The target is an HTH IS21-type domain-containing protein from Faecalibacterium sp. An77, possibly a single domain of it.

Target sequence: MIRSGLILMIKDLAGKGKSAYAIGQEIGISKNTARKYMEQADRQHGLKGVSKGSKLDPYKPQLNEWMGQGIFNCVVLLERLRELGYDGGMSILKAYVHPYRPAKAAPAIS

Starting antibody Fv, with heavy (HC) and light (LC) chains each numbered sequentially: VH: QVQLVQSGAELKKPGSSVKVSCKASGYTFTKGNINWVKQAPGQGLEWIGRIRTKTGRTHYNQDFKDKATLTVDKSTNTAYMELSSLRSEDTAVYYCARQKPITIKDWGQGTLVTVSS VL: DIQMTQSPSTLSASVGDRVTITCKASENIGLFGSWYQQKPGKAPKLLIYGISKLHTGVPSRFSGSGSGTDFTLTISSLQPDDFATYYCGQLNPTNDTFGQGTKVEVK

Predicted structure:
């Protein structure tokens, strides 16, 4: 994997409007590799993805409440969102919920 | 430009049934929900239920689950509400309403159902 | 079921008055609260959604504020067109509810 420092440089240059080609020339990687990490940086920080940001945003406080109640099943969450008028897809929902899923509990040690 | 046009007023006898129609235009009918709301004379608004027009999935107010049946016909962009075993307490104006994200926005003009002997 | 308690039930006011109508939800409804205006013989009209967002075309004298448990509709300077009945409402995955209504009438 490319080091996180390079990903931050790609993100900074992309934020300044540089193309994948220009970024690749500046930091010494192919345009396809630069594009790969520009897309990864956008997903990681949520800066792009027109349908992701605009469609789920009104529901995020409610999703946070449901996840706080222990509800992480995206099939259940999506059905609840549909009743509130959500017209986006499962992929956007899964991406939002994924970081909040609980880790497995460590075994009890006596 | 969004319009919900409901069927006309109905005069019914106790024990009969009625089917109210709600024809939608000006938007993609299969995107969203249609809600139904009762308003008895001089009273407030009471939610009856909701139907997801794409799938036909319904949710009902518990007080209406044995009274109302919601359906859709996607080929005519029309939602229906059938009220069974009509009683005088069912006399009301009935609204259909389009749900947008996080709110109910577009309302039909209402259908008066009168139940009298 | 989430119960919506609206107050007052009736309010007498004059043109130019500041009018405030309150709605209390029995559970936190988040941003899924709305306000509607209804005149006799007409369907309800959306005024406010998302607790505080003014619906397109609604005059700026209308505003919404508060939280998912206690929220208000305010008319800053009542106009003749504003004598009507007002309802709060909420969306819920299993059951929507409305307040019982507030009739704003001429003093």
């Amino acid at each position: 994997m490319i080091r996180s420092g390079l990903i931050l440089m790609i993100k900074d240059l992309a934020g300044k409007g540089k193309s994948a080609y220009a970024i690749g020339q500046e930091i010494g990687i192919s345009k396809n590799t630069a594009r790969k990490y520009m897309e990864q940086a956008d997903r990681q920080h949520g800066l792009k993805g027109v349908s992701k940001g605009s469609k789920l945003d009104p529901y995020k406080p409610q999703l946070n409440e449901w996840m706080g109640q222990g509800i992480f099943n995206c099939v259940v969450l999506l059905e609840r969102l549909r009743e509130l008028g959500y017209d986006g897809g499962m992929s956007i929902l899964k991406a939002y919920v994924h970081p909040y899923r609980p880790a497995k509990a460590a075994p009890a040690i006596s | 430009q969004v319009q919900l046009v409901q069927s006309g007023a109905e005069l019914k006898k106790p024990g009969s049934s009625v089917k109210v129609s709600c024809k939608a235009s000006g938007y993609t009918f299969t995107k969203g929900n249609i809600n139904w709301v009762k308003q008895a004379p001089g009273q407030g608004l009471e939610w009856i239920g909701r139907i997801r027009t794409k799938t036909g999935r319904t949710h009902y107010n518990q007080d209406f689950k044995d009274k109302a049946t919601l359906t859709v016909d996607k080929s005519t962009n029309t939602a229906y509400m059938e009220l069974s075993s009509l009683r005088s307490e069912d006399t009301a104006v009935y609204y259909c309403a389009r749900q947008k994200p996080i709110t109910i926005k577009d309302w039909g003009q209402g259908t008066l159902v009168t139940v009298s002997s | 079921d989430i119960q919506m308690t609206q107050s007052p039930s009736t309010l007498s006011a004059s043109v130019g008055d500041r009018v405030t109508i309150t709605c209390k939800a029995s559970e936190n409804i988040g941003l899924f609260g709305s306000w509607y205006q209804q005149k006799p013989g007409k369907a309800p009209k959306l005024l406010i959604y998302g607790i505080s967002k003014l619906h397109t075309g609604v005059p700026s004298r209308f505003s919404g504020s508060g939280s998912g448990t206690d929220f208000t509709l305010t008319i800053s300077s009542l106009q003749p067109d504003d004598f009507a009945t007002y309802y709060c409402g909420q969306l819920n995955p299993t059951n929507d509810t409305f307040g019982q209504g507030t009739k704003v009438e001429v003093k």

Every structure and outcome here is a computed prediction, not a laboratory measurement.

Step 1 introduces HC p.Pro101Gly in CDR-H3, where the proline rests against target Tyr59. The predicted interface is much less stable than that of the starting sequence, which remains the working design. The variant has no reliable pose. Glycine probably gives up both a nonpolar contact and the ring's restraint on the loop.

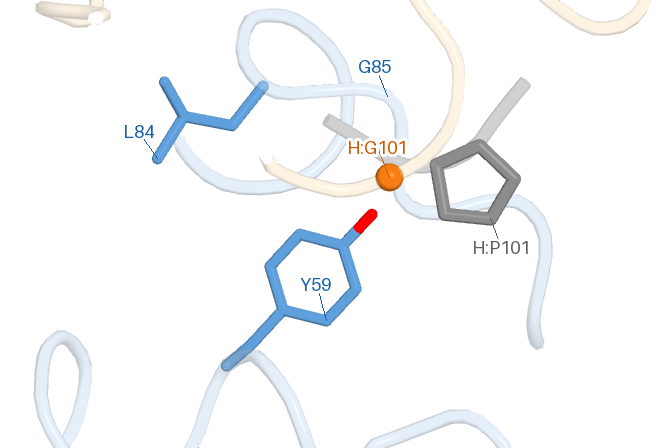
HC p.Pro101Gly with target Tyr59, Leu84 and Gly85, showing the old side chain in gray, the new in orange and target residues in blue. Dashes in these pictures mark polar contacts in a single prediction; a bond that most other predictions lack is treated as absent in the text.

Step 2 tests HC p.Ile102Lys. This CDR-H3 isoleucine contacts target Tyr59 and forms a backbone-to-backbone hydrogen bond with target Leu84. The resulting sequence is predicted to bind more loosely and is dropped. It cannot be placed confidently, but a flexible, charged side chain plausibly suits this hydrophobic spot poorly.

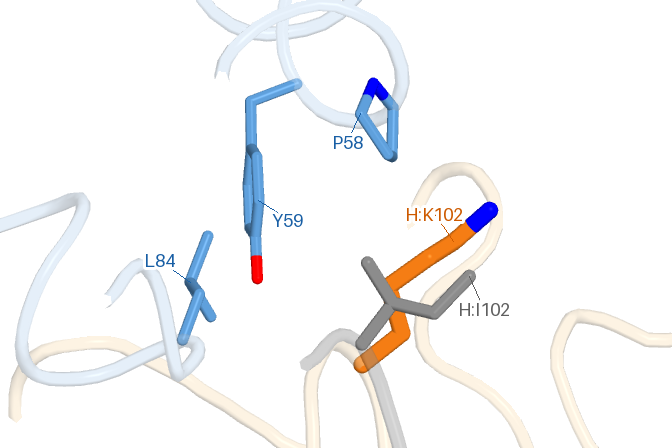
HC p.Ile102Lys with target Pro58, Tyr59 and Leu84.

Step 3 makes LC p.Pro93Val in CDR-L3, where proline sits against target Trp66, Arg80, Glu83 and Leu84. Predicted binding is stronger, and the variant becomes the working design. Valine keeps the same partners, while HC Ile102 gains contact with target Pro58. A branched nonpolar side chain may fill this site between helices better, or let the antibody settle closer.

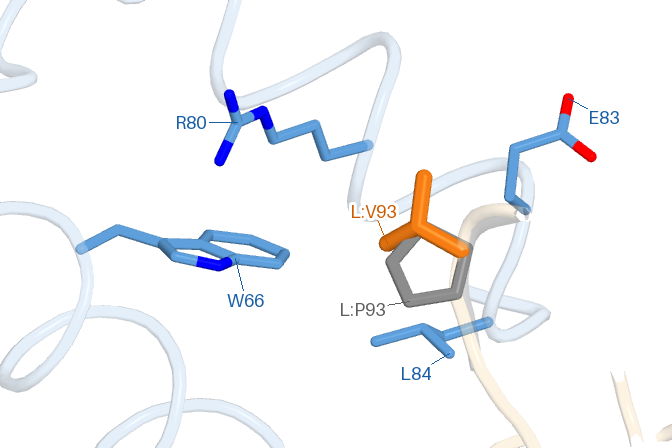
LC p.Pro93Val with target Trp66, Arg80, Glu83 and Leu84, the old binder superimposed on the new pose.

Step 4 applies LC p.Leu91Ile to a CDR-L3 residue that only grazes target Leu84. The substitution seems not to matter for predicted binding, so leucine stays. Isoleucine meets target Leu84 more fully, but exchanging hydrophobic residues of equal size apparently gains little.

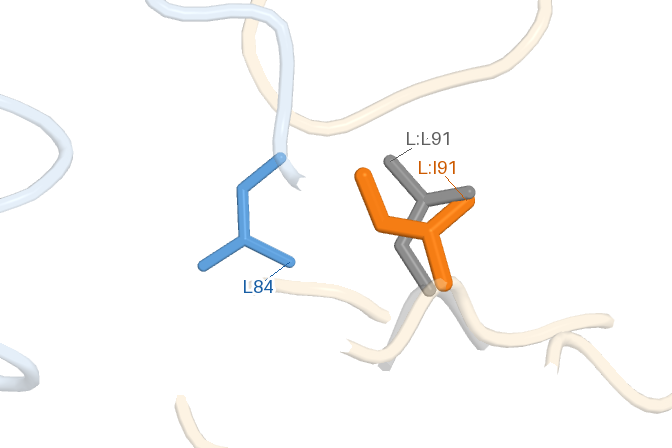
LC p.Leu91Ile with target Leu84.

Step 5 examines LC p.Val93Gln, replacing the valine that lies against target Trp66, Arg80, Glu83 and Leu84. The modelled interface is far less stable, and valine is retained. No dependable pose emerges. Proline and valine are both compact and nonpolar, whereas glutamine probably brings too long and polar a group up to the target's tryptophan and leucine.

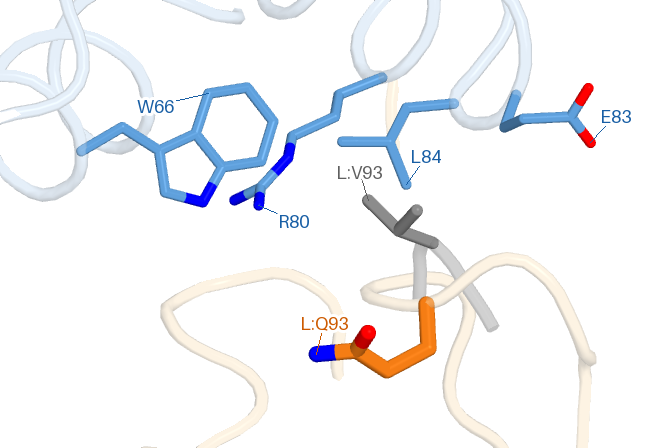
LC p.Val93Gln with target Trp66, Arg80, Glu83 and Leu84.

Step 6 introduces HC p.Lys100Pro in CDR-H3, where lysine makes only marginal contact with target Leu84 and Gly85. This sequence is predicted to bind more tightly and becomes the working design. Proline is just as peripheral, but neighboring HC Pro101 now contacts target Gly85. Meanwhile, HC Arg52 loses its salt bridge to target Glu83 and lies near the like charge of target Arg82. The benefit is probably indirect, perhaps from stiffening the loop in a useful shape.

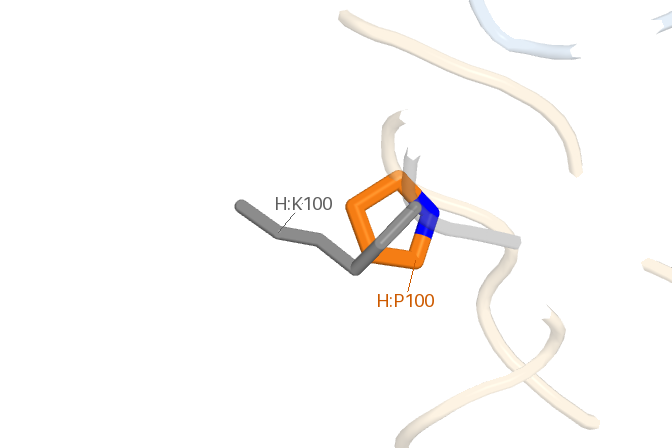
HC p.Lys100Pro, with no target residue near enough to draw.

Step 7 tests HC p.Pro100Leu at the same position, where proline skims target Leu84 and Gly85. The variant's computed binding is much weaker than the working design's, so proline stays. Leucine hardly reaches those residues either, and contacts do not explain the difference. Proline's advantage over both lysine and leucine suggests that backbone restraint matters here.

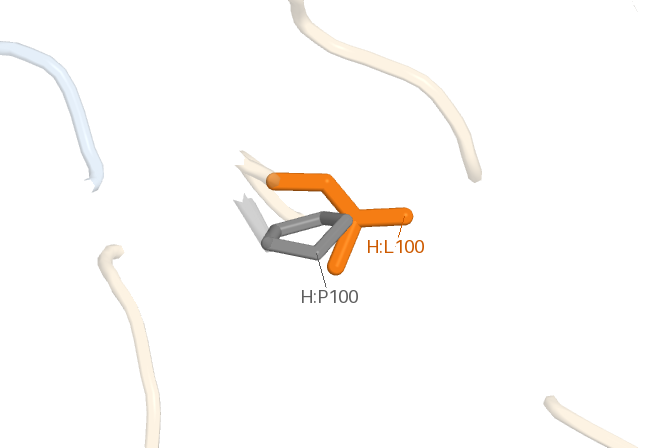
HC p.Pro100Leu, with no target residue within drawing range.

Step 8 makes HC p.Gln99Asn in CDR-H3, where glutamine hydrogen-bonds to the backbone of target Glu83. The substitution appears to hurt predicted binding and is set aside. Asparagine merely brushes target Glu83, Leu84 and Gly85. It has the same amide but is one carbon shorter, probably too short to make the bond.

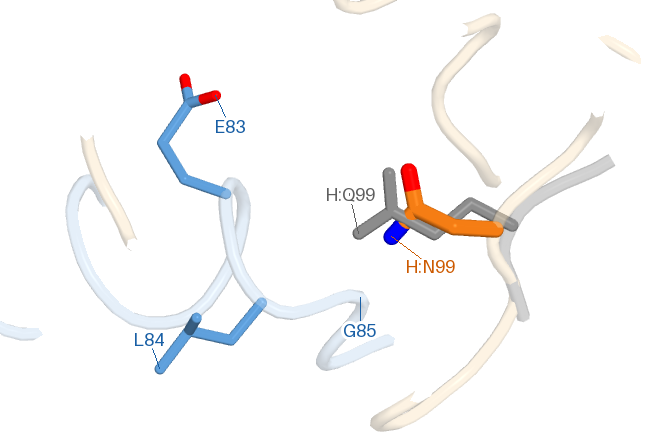
HC p.Gln99Asn with target Glu83, Leu84 and Gly85.

Step 9 applies HC p.Arg52Lys in CDR-H2. In the working design, this arginine lies against target Arg82 despite their like charges. The predicted interface is much less stable, and arginine is kept. The variant has no trustworthy pose. Positive charge alone seems insufficient, perhaps because arginine's flat guanidinium can stack against another arginine while lysine's amine cannot.

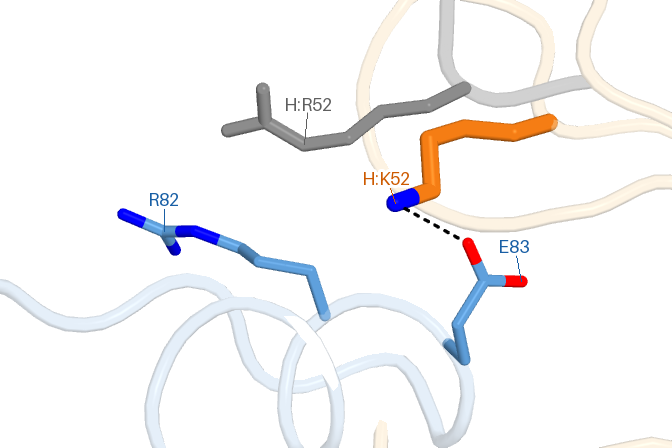
HC p.Arg52Lys with target Arg82 and Glu83.

Step 10 examines HC p.Gln99His, again replacing the glutamine bonded to the backbone of target Glu83. This sequence is expected to bind far more loosely and is discarded. Histidine contacts target Leu84 but lacks the hydrogen bond. Packing is also lost between HC Arg50 and target Glu83, and between HC Pro101 and target Gly85. Like asparagine, histidine apparently cannot match glutamine's reach, and its ring may displace its neighbors.

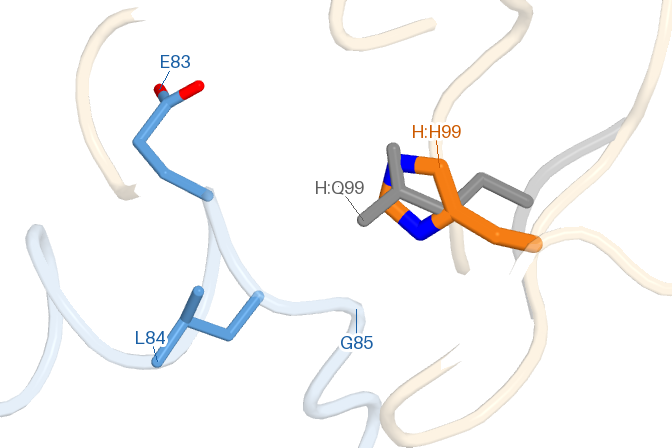
HC p.Gln99His with target Glu83, Leu84 and Gly85.

Step 11 introduces LC p.Leu91Phe, where leucine lightly touches target Leu84. Modelled binding falls far below that of the working design, which is unchanged. The variant's placement is uncertain. Since isoleucine is tolerated, the likely problem is an aromatic ring too bulky for the available space.

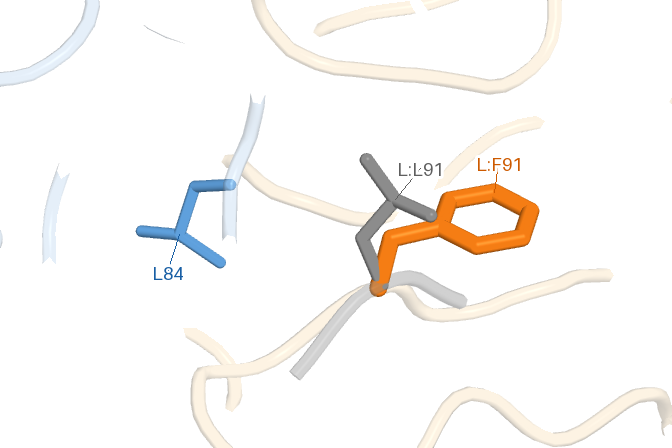
LC p.Leu91Phe with target Leu84.

Step 12 tests HC p.Arg52Leu, removing the arginine that rests on target Arg82. The substitution seems to weaken predicted binding and is not adopted. Leucine contacts target Arg82 and Glu83, but HC Arg50 no longer packs against that glutamate. The loss is smaller than with lysine, which suggests that nonpolar packing partly replaces arginine's contribution while charge alone does not.

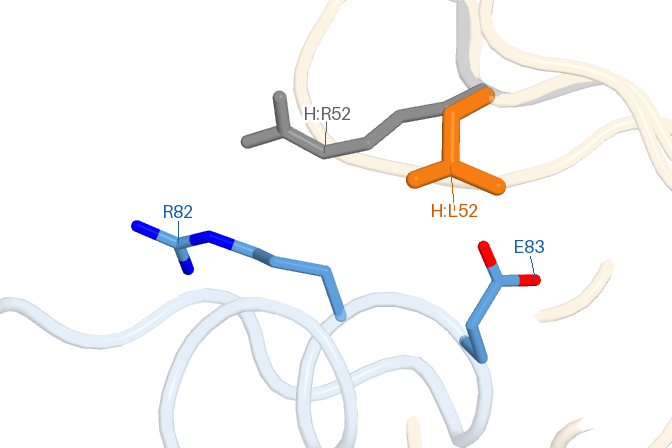
HC p.Arg52Leu with target Arg82 and Glu83, the old binder superimposed on the new pose.

Step 13 makes HC p.Arg50Leu in CDR-H2, where arginine both lies against target Glu83 and forms a salt bridge with it. The computed interface is far less stable, so arginine remains. No confident placement is found. Leucine cannot pair with the carboxylate, probably leaving that charge poorly compensated within the interface.

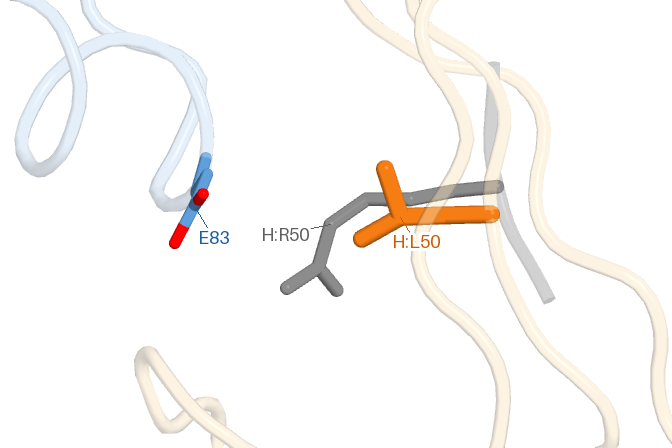
HC p.Arg50Leu with target Glu83.

Step 14 applies HC p.Ile102Val. Isoleucine now contacts target Pro58 and Tyr59, with backbone hydrogen bonds to target Tyr59 and Leu84. The sequence is predicted to bind about as tightly as before, and isoleucine stays. Valine preserves all these interactions. Given the lysine result, branched hydrophobic character seems to matter more than the extra carbon.

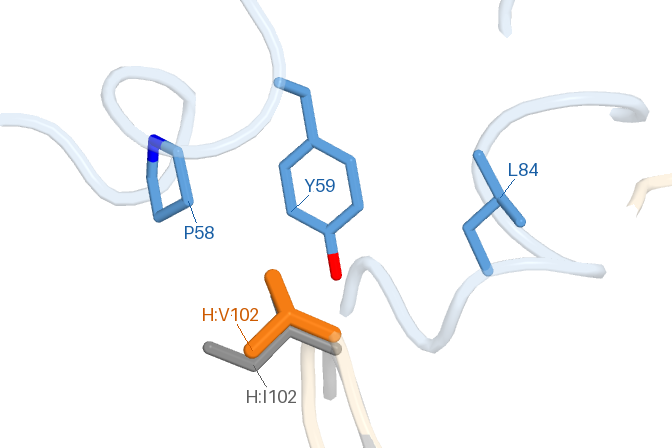
HC p.Ile102Val with target Pro58, Tyr59 and Leu84.

Step 15 examines LC p.Gly30Phe in CDR-L1, where glycine has no consistent target contact. The variant is predicted to bind more strongly and becomes the working design. Phenylalanine lies against target Pro61, Gln62 and Glu65, and adjacent LC Leu31 gains contact with target Pro58. The ring probably extends the interface over previously uncovered helical surface.

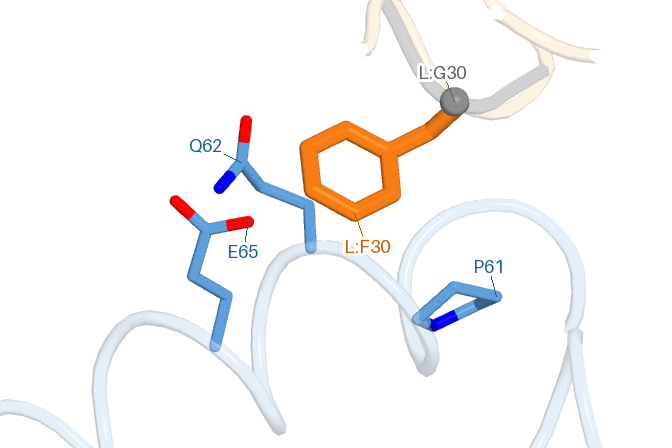
LC p.Gly30Phe with target Pro61, Gln62 and Glu65, the old binder superimposed on the new pose.

The best design overall combines LC p.Pro93Val, HC p.Lys100Pro and LC p.Gly30Phe. Its predicted binding is far better than that of the starting antibody, and its interface is modelled with moderate confidence.

Final sequence: VH: QVQLVQSGAELKKPGSSVKVSCKASGYTFTKGNINWVKQAPGQGLEWIGRIRTKTGRTHYNQDFKDKATLTVDKSTNTAYMELSSLRSEDTAVYYCARQPPITIKDWGQGTLVTVSS VL: DIQMTQSPSTLSASVGDRVTITCKASENIFLFGSWYQQKPGKAPKLLIYGISKLHTGVPSRFSGSGSGTDFTLTISSLQPDDFATYYCGQLNVTNDTFGQGTKVEVK

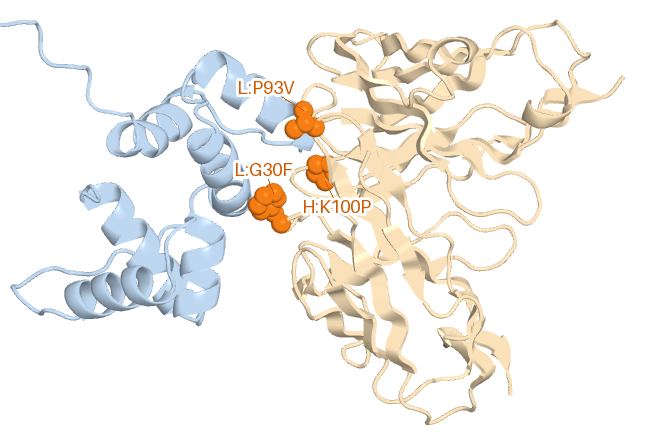
The whole final complex, with the target in pale blue, the binder in pale orange and side chains that differ from the start as orange spheres.

Against this target, the predictions favor polar recognition of the helix spanning target Glu79 to Leu84, with hydrophobic packing alongside. Target Glu83 is central, forming a salt bridge with HC Arg50 and a backbone hydrogen bond with HC Gln99. Arginine is also preferred at HC 52, which in the final model bridges target Glu79 and Glu83, as it does at the start. HC Asn33, Arg57 and His59 add polar contacts to this helix, although their importance is untested.

On the hydrophobic side, the predictions favor valine at LC 93 against target Trp66 and Leu84, isoleucine or valine at HC 102 against target Pro58 and Tyr59, and phenylalanine at LC 30 against target Pro61, Gln62 and Glu65. Leucine or isoleucine suits LC 91, and prolines at HC 100 and 101 probably hold CDR-H3 in shape. The predictions disfavor long polar or charged side chains at LC 93 and HC 102, aromatic bulk at LC 91, loss of either CDR-H3 proline, and replacing HC Arg50, Arg52 or Gln99, even by similar residues at the latter two positions.